User: The target is a stress responsive A B barrel domain from Fusarium, and the binder is a nanobody.

Target sequence: MSQPIYRVTLFKIPREEDQQKVLDIYNSMPPRVLKGRRPYVRLVTVGKPKPDQRAQGFTVAAVSRFDTPDDMAFYDNECPCHAELKTFAKSVHEGMVMVYFDNELLSI

Starting nanobody: QVQLQESGGGLVQAGGSLRLSCAASGNISSIYVMGWYRQAPGKEREFVAGIHRKYTGYADSVKGRFTISRDNAKNTVYLQMNSLKPEDTAVYYCAALDLITPTDYWGQGTQVTVSS

In silico complex, binder last:
């Protein structure tokens, strides 16, 4: 009954090889991101923004979904896969934005 | 709806091998991760292996002994289990994760029994 939490993360990563490594880390997560007996995060999509002045210099985008706030807290504070991502991203990005929200779009 | 059908379980001596299969059917276009879990008597269900595209993940207790693979044409995931130990005795469940809904799909399970 509870609504899942959606999360958007954007990075300004100037070097293309670093962008690709962040994408590779994200793509490796789905079979490895676990909390006890079940997966607790779903990576909906990850990619490189297409060229557009409105992209404001962001070069990597990720969308993820969490079933509960506790699952997102575990991802942020305890997940080894996410710790690997955060460590690498911090070493290479020049800015980031993260927002999370409830999905307000009703299914048809 | 997604349906998962496991097969390939059975009785095997320690050190032996088995190959489990999980065939996925139904509305599978949004399934992005498939994997295996197991539950031994009196224990909680635990993760064994998962696969997403070319990427795989394993529980520490099975790394080097178990291999997960996928045949996209058949929508089937395999678990090759080598060097089996009595501790691997459990019901093995196939699971699938959906990109769109919060619902996980589970098979009915297949028994694996490893004798000493």
């Amino acid at each position: 009954m509870s609504q899942p939490i959606y999360r958007v993360t954007l990075f300004k990563i100037p070097r293309e090889e670093d962008q690709q490594k962040v994408l590779d880390i994200y793509n490796s997560m789905p079979p490895r991101v676990l909390k006890g007996r079940r997966p607790y995060v779903r990576l909906v999509t990850v990619g490189k923004p297409k060229p557009d002045q409105r992209a404001q210099g962001f070069t990597v985008a990720a969308v993820s979904r969490f079933d509960t706030p506790d699952d997102m807290a575990f991802y942020d504070n305890e997940c080894p896969c996410h710790a690997e991502l955060k460590t690498f991203a911090k070493s290479v990005h020049e800015g980031m934005v993260m927002v999370y929200f409830d999905n307000e779009l009703l299914s048809i | 709806q997604v349906q998962l059908q496991e097969s390939g379980g059975g009785l095997v001596q320690a050190g032996g091998s088995l190959r489990l299969s999980c065939a996925a059917s139904g509305n599978i276009s949004s399934i992005y991760v498939m994997g295996w879990y197991r539950q031994a008597p009196g224990k909680e269900r635990e993760f064994v292996a998962g696969i997403h595209r070319k990427y795989t993940g394993y529980a520490d207790s099975v790394k080097g002994r178990f291999t997960i693979s996928r045949d996209n044409a058949k929508n089937t995931v395999y678990l090759q289990m080598n060097s089996l130990k009595p501790e691997d005795t459990a019901v093995y469940y196939c699971a699938a994760l959906d990109l769109i809904t919060p619902t996980d799909y589970w098979g009915q399970g297949t028994q694996v029994t490893v004798s000493s």

Where does it sit?

Model: On a target helix carrying N27, P30 and P31, the loop around L34 and R37, and strand residues R42 to V44, with R65 nearby. Numbering is sequential along each chain, without an antibody scheme. All structures and binding effects here are computed, not observed.

User: With T101D, would you predict a stronger or weaker binder?

Model: Weaker. T101, in the binder's CDR3, hydrogen-bonds through its backbone to target R65. Aspartate might seem a natural partner for arginine, but the variant has no reliable pose, so the cause is unclear.

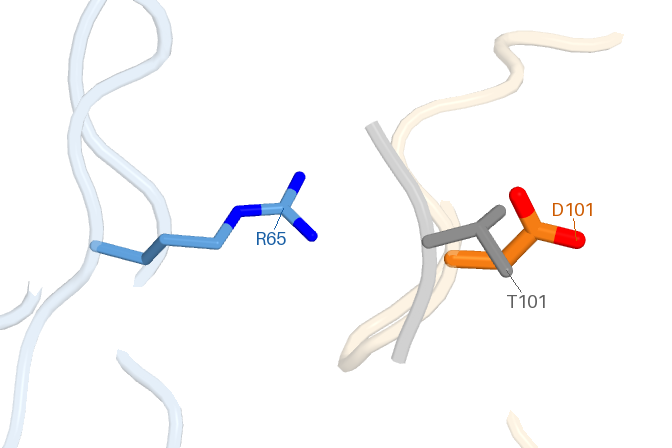
T101D near target R65, with the old side chain gray, the new one orange and target residues blue. The close-ups each come from a single predicted structure, whose polar contacts are dashed; a bond that most other predictions lack is treated as absent in the text.

User: Does Y55I make a better binder?

Model: No, a far worse one is predicted. Y55 in CDR2 lies against target N27 and S28, and with isoleucine the placement becomes uncertain. A flat ring with a polar tip probably suits this polar helix face better than a branched hydrocarbon.

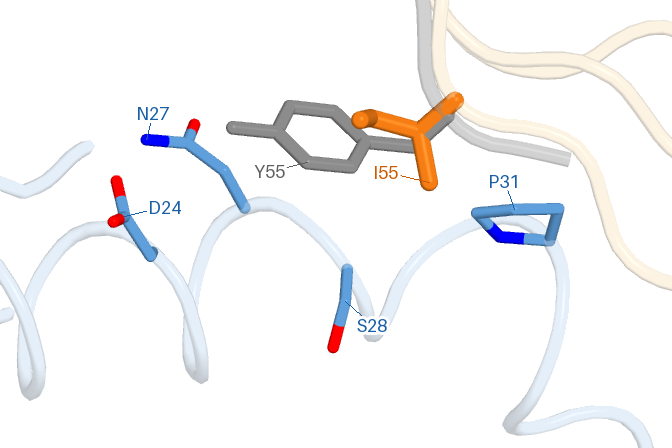
Y55I with target D24, N27, S28 and P31.

User: How does L99E affect the computed favourability of binding?

Model: It goes down. L99 in CDR3 rests on target V44, and its backbone bonds to R65. Glutamate yields no dependable pose, perhaps because a charge is costly against a nonpolar surface.

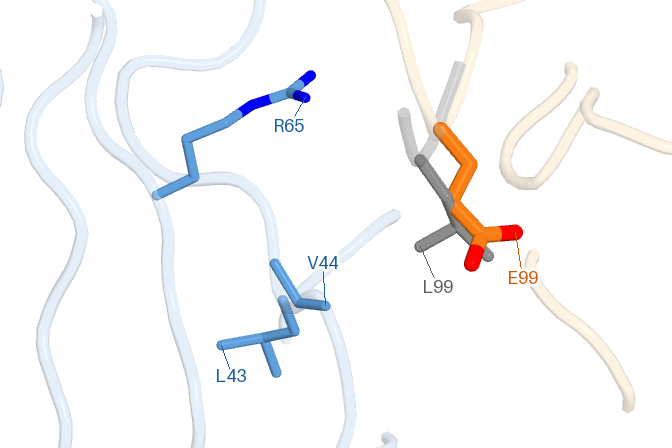
L99E with target L43, V44 and R65.

User: If we make V33M/H52M/T101Y, do we lose affinity?

Model: Yes, predicted affinity falls. V33 in CDR1 touches target P30, H52 in CDR2 touches P30 and P31, and T101 bonds to R65. No clear arrangement replaces these contacts, and no single edit can be blamed.

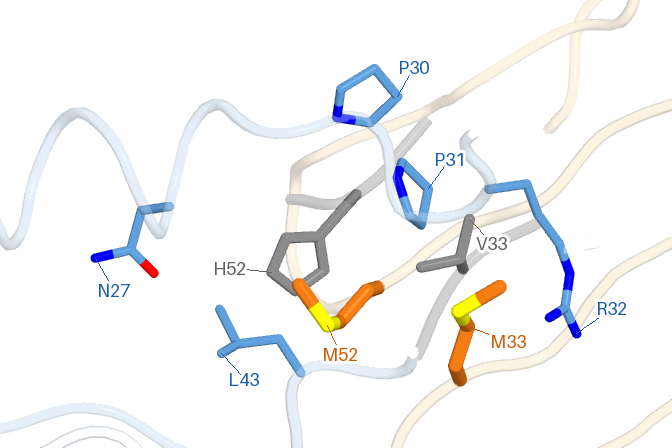
H52M and V33M with target N27, P30, P31 and R32.

User: With H52L/G57W/I100W, should we expect improvement?

Model: No, expect a large decline. Binder H52 and G57 lie by target P31, while I100's backbone bonds to R65. Two tryptophans may be too bulky, but the model finds no settled pose to check.

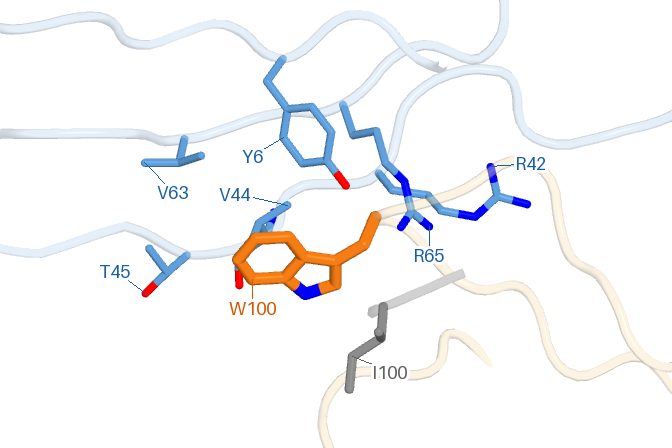
I100W laid onto the earlier pose, with target R42, V44 and R65.

User: Would Y32F/P102Y/D104E bind more strongly or more weakly?

Model: More strongly, by prediction. In CDR3, P102 only grazes the target, whereas Y102 lies against P39 and R42, plausibly a better use of that surface.

There are losses too. F32 in CDR1 gives up tyrosine's packing on target P30 and R42 and its bond to the L43 backbone. E104 merely brushes R37 and R38, where D104 had a salt bridge to R42. Binder E44 loses its salt bridge to target R37, and binder R45 sits near that like charge. The credit cannot be divided, and all three edits enter the working design.

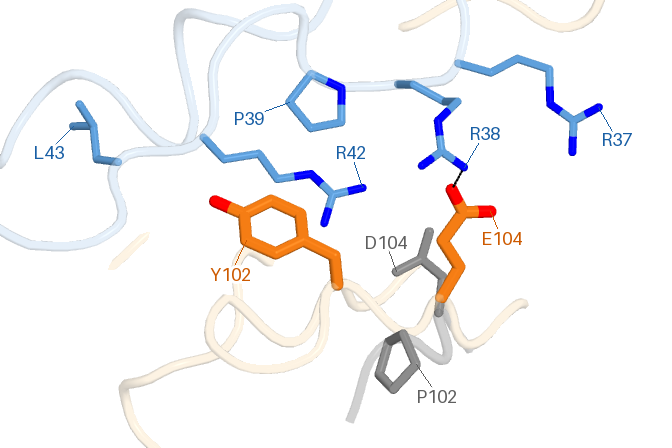
P102Y and D104E, with the old binder laid onto the new pose, beside target R37, R38, P39 and R42.

User: On this background, does L99E make a better binder?

Model: No, it is predicted to be far worse. Binder L99 now rests on target P30, another nonpolar partner, and glutamate again leaves the pose unresolved. Both results suggest that a charge fits poorly here.

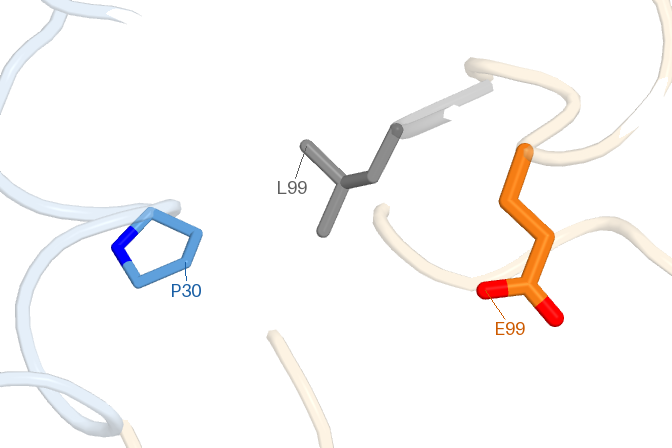
L99E laid onto the earlier pose, with target P30.

User: How does G57P affect the favourability of binding?

Model: It rises sharply in the prediction. Glycine hardly reaches target P31 and R32, while proline nestles against both and S28. Its compact ring probably fills a gap and may stiffen CDR2.

The pose also shifts. Framework Y37 leaves target R37, settles against L34 and hydrogen-bonds to the backbones of P31 and L34. Binder F47 leaves L34, and binder R45 is no longer close to the positive R37. G57P joins the working design.

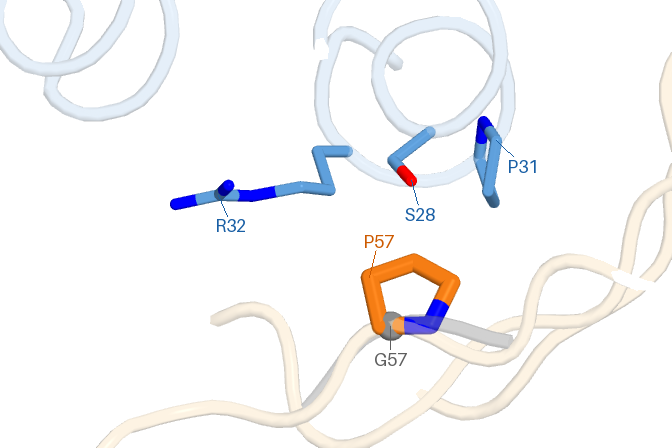
G57P, with the old binder laid onto the new pose, beside target S28, P31 and R32.

User: If we make V33R/H52T/R53Y, do we lose affinity?

Model: Yes, predicted affinity falls steeply. Binder V33 covers target P30 and P31, while H52 and R53 hydrogen-bond to N27, the histidine to its backbone. The variant cannot be placed reliably. Arginine against the prolines could contribute, but it isn't tested alone.

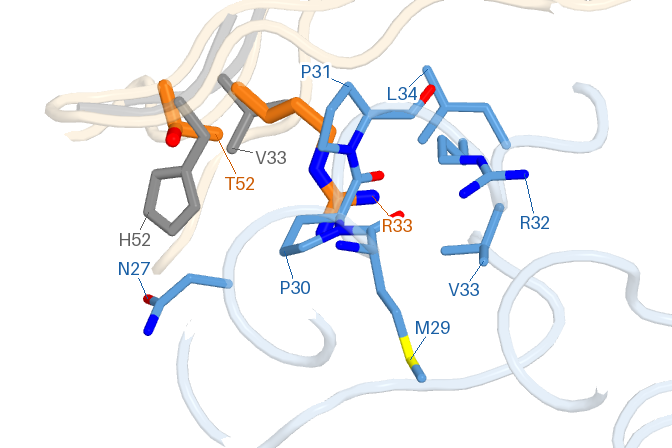
V33R and H52T laid onto the earlier pose, with target N27, P30 and P31.

User: Should we expect L97P to improve the binder?

Model: No, expect a large decline. L97 in CDR3 fits against target L34 and P39, whereas proline only skims P30. Binder Y102 loses its bond to the L43 backbone, and E104 loses its contact with L34 and its bond to the K35 backbone. Binder W106 gains contacts with R37, without making up the loss. Leucine probably both covers the nonpolar patch and supports the loop's shape.

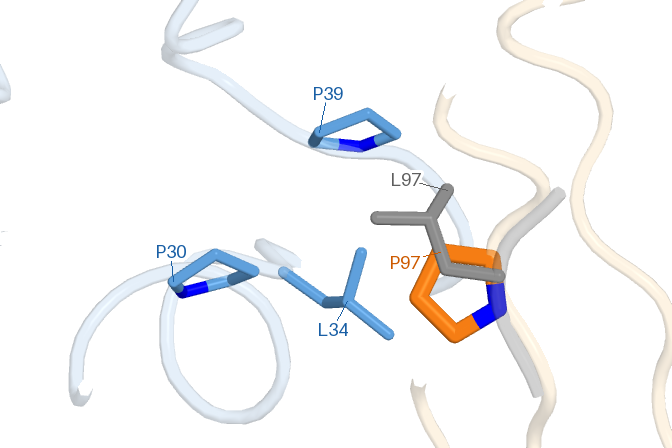
L97P with target P30, L34 and P39.

User: Would you call Y55K/T101Y/T103W stronger or weaker?

Model: Much weaker, as modelled, with no trustworthy pose. Binder Y55 now lies on target D24 and N27 and hydrogen-bonds to D24, while T101 and T103 are at the fringe, near R38 and R37. Lysine could in principle pair with D24, but the loss of the ring echoes Y55I. The other edits may also contribute.

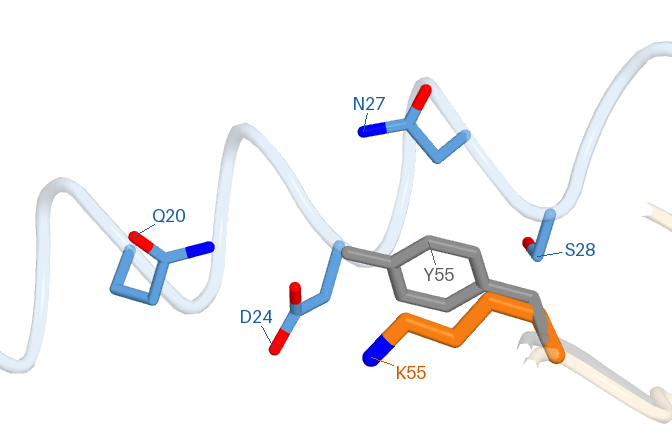
Y55K with target Q20, D24, N27 and S28.

User: Does R53F/A95L/Y102D make a better binder?

Model: No, the prediction is far worse. Binder D102 forms salt bridges with target R42 and R65, but lacks tyrosine's bond to the L43 backbone. F53 loses the bond to N27. L95 presses on L34, which alanine scarcely touched, while binder L97 moves from L34 and P39 to P30, and E104 loses its bond to K35. New salt bridges need not pay for disruption elsewhere.

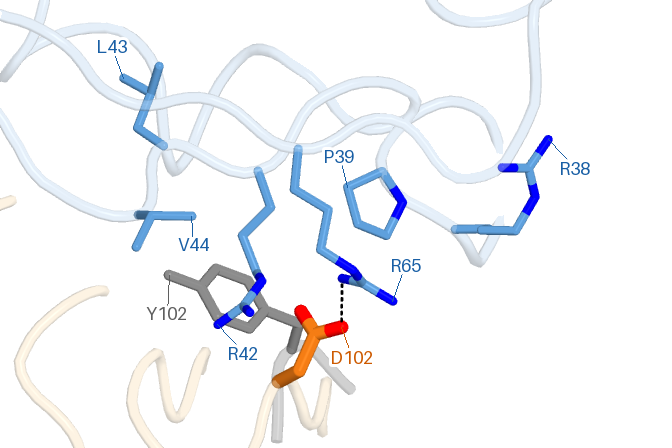
Y102D with target R42, L43 and R65.

User: What does Y55T/P57W/Y102W do to the computed favourability of binding?

Model: It drops a long way. The edits replace binder Y55 at target D24, P57 at P31, and Y102 at R42 and L43. Tryptophan is aromatic but lacks tyrosine's hydroxyl. With no convincing pose, the effects cannot be separated.

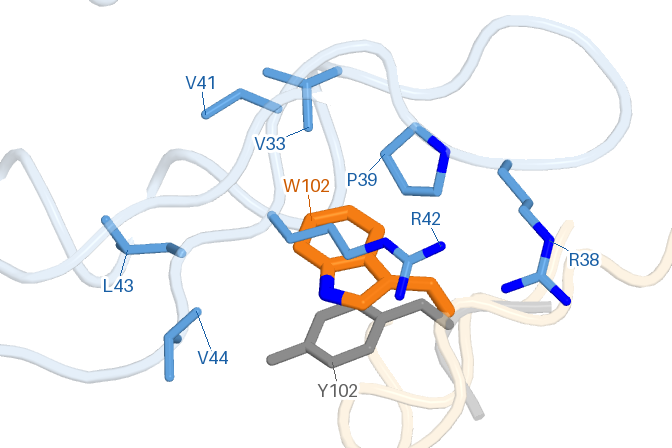
Y102W laid onto the earlier pose, with target P39, R42 and L43.

User: If we make G50P/R53K/Y102W, do we lose affinity?

Model: Yes, a large loss is predicted, and the placement is uncertain. G50 in CDR2 sits just by target P31, where proline may crowd the interface or strain the binder's backbone. Lysine keeps R53's charge but may not reproduce its bond to N27, and the tyrosine bonding to L43 is gone again.

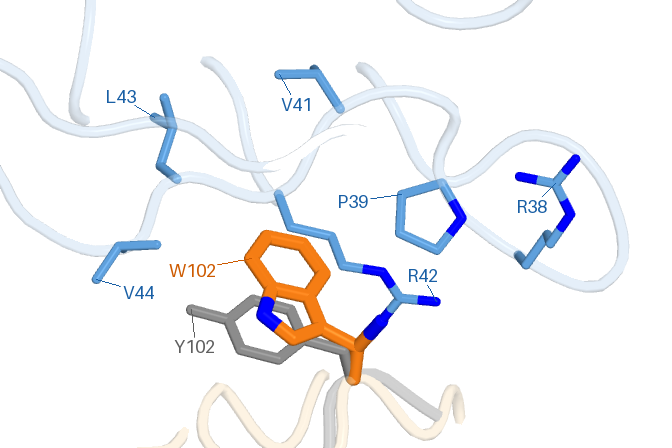
Y102W with target R38, P39, R42 and L43.

User: With G50M/A95F/Y102Q, should we expect improvement?

Model: No, expect a steep decline. Binder G50 and A95 lightly touch target P31 and L34, so larger residues may not fit. Glutamine also removes the ring lying on R42. These remain guesses, since no firm pose emerges.

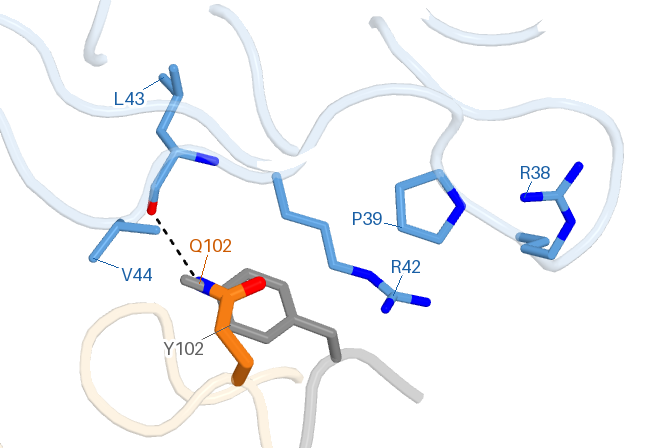
Y102Q with target P39, R42 and L43.

User: Would H52F be stronger or weaker?

Model: Neither; it is predicted to be comparable. Phenylalanine trades histidine's bond to the target N27 backbone for packing on P30. Binder L97 also reaches P30, while R53 loses its bond to N27. Nonpolar contact seems to offset the lost hydrogen bonds. The working design keeps H52.

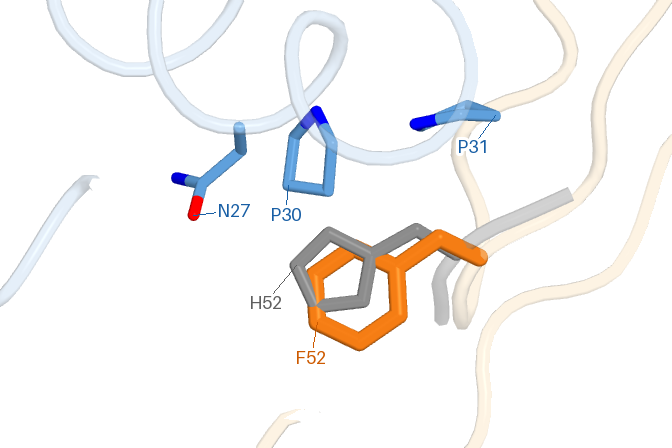
H52F with target N27, P30 and P31.

User: Does G50I make a better binder?

Model: No, a far worse one is predicted. Binder G50 only just meets target P31, and isoleucine leaves no credible pose. This edit stands alone and agrees with the proline and methionine variants: there is probably little room for a side chain.

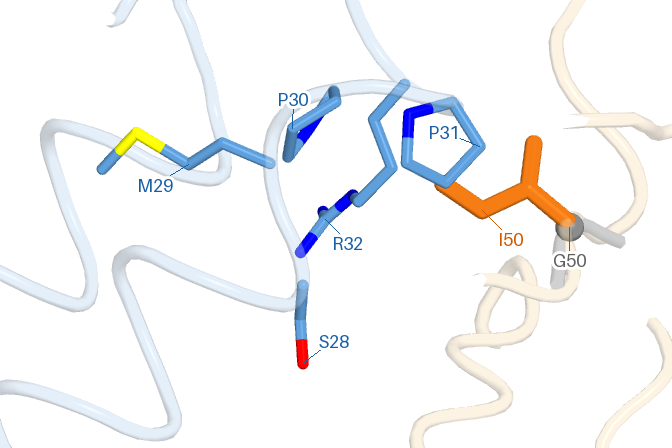
G50I laid onto the earlier pose, with target P30, P31 and R32.

User: How does P57G/Y102S/E104D affect the favourability of binding?

Model: It falls sharply in the prediction. Binder E104 lies along target L34 to P39, hydrogen-bonding to the backbones of K35, G36 and R37. The shorter aspartate instead forms a salt bridge with R42. S102 bonds to R42 and R65 in place of L43, and G57 retains only glancing contact with P31 and R32.

The pose shifts, with binder Y37 losing its packing on L34 and its bond to P31, and binder R45 returning near target R37. This resembles G57P in reverse, though all three edits may matter.

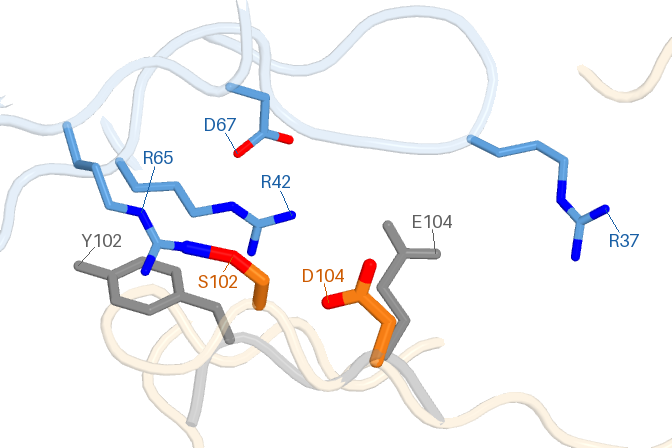
E104D and Y102S, with the old binder laid onto the new pose, beside target R37, R42 and R65.

User: Which design is best overall?

Model: The one carrying Y32F/G57P/P102Y/D104E. It is predicted to bind far better than the start, and its modelled interface is confident.

Final sequence: QVQLQESGGGLVQAGGSLRLSCAASGNISSIFVMGWYRQAPGKEREFVAGIHRKYTPYADSVKGRFTISRDNAKNTVYLQMNSLKPEDTAVYYCAALDLITYTEYWGQGTQVTVSS

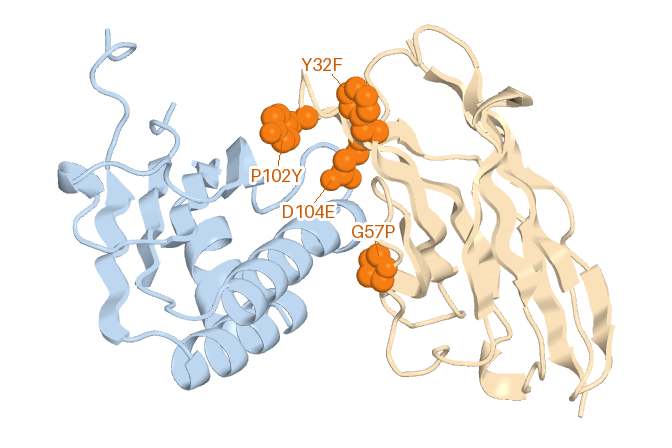
The final complex, with the target pale blue, the binder pale orange and side chains that differ from the start as orange spheres.

User: What does this target want from a binder?

Model: The predictions favor a close fit around the target's P30 and P31, supplied by binder V33, F47 and especially P57, with glycine left at 50. Along the same helix they favor tyrosine at 55 against D24 and N27. H52 and R53 bond to N27, although phenylalanine serves about equally at 52.

At the target loop, they favor leucine at 97 against L34 and P39, with framework Y37 and W106 adding packing and hydrogen bonds to the target backbone. Glutamate at 104 bonds along that backbone, and tyrosine at 102 lies on R42 and bonds to L43. The evidence for those two comes only from combined edits.

They disfavor bulk at 50, isoleucine at 55, proline at 97, and acids at 99 or 101. Despite the target's many arginines, the predictions favor snug packing and hydrogen bonds to its backbone over simply adding negative charge.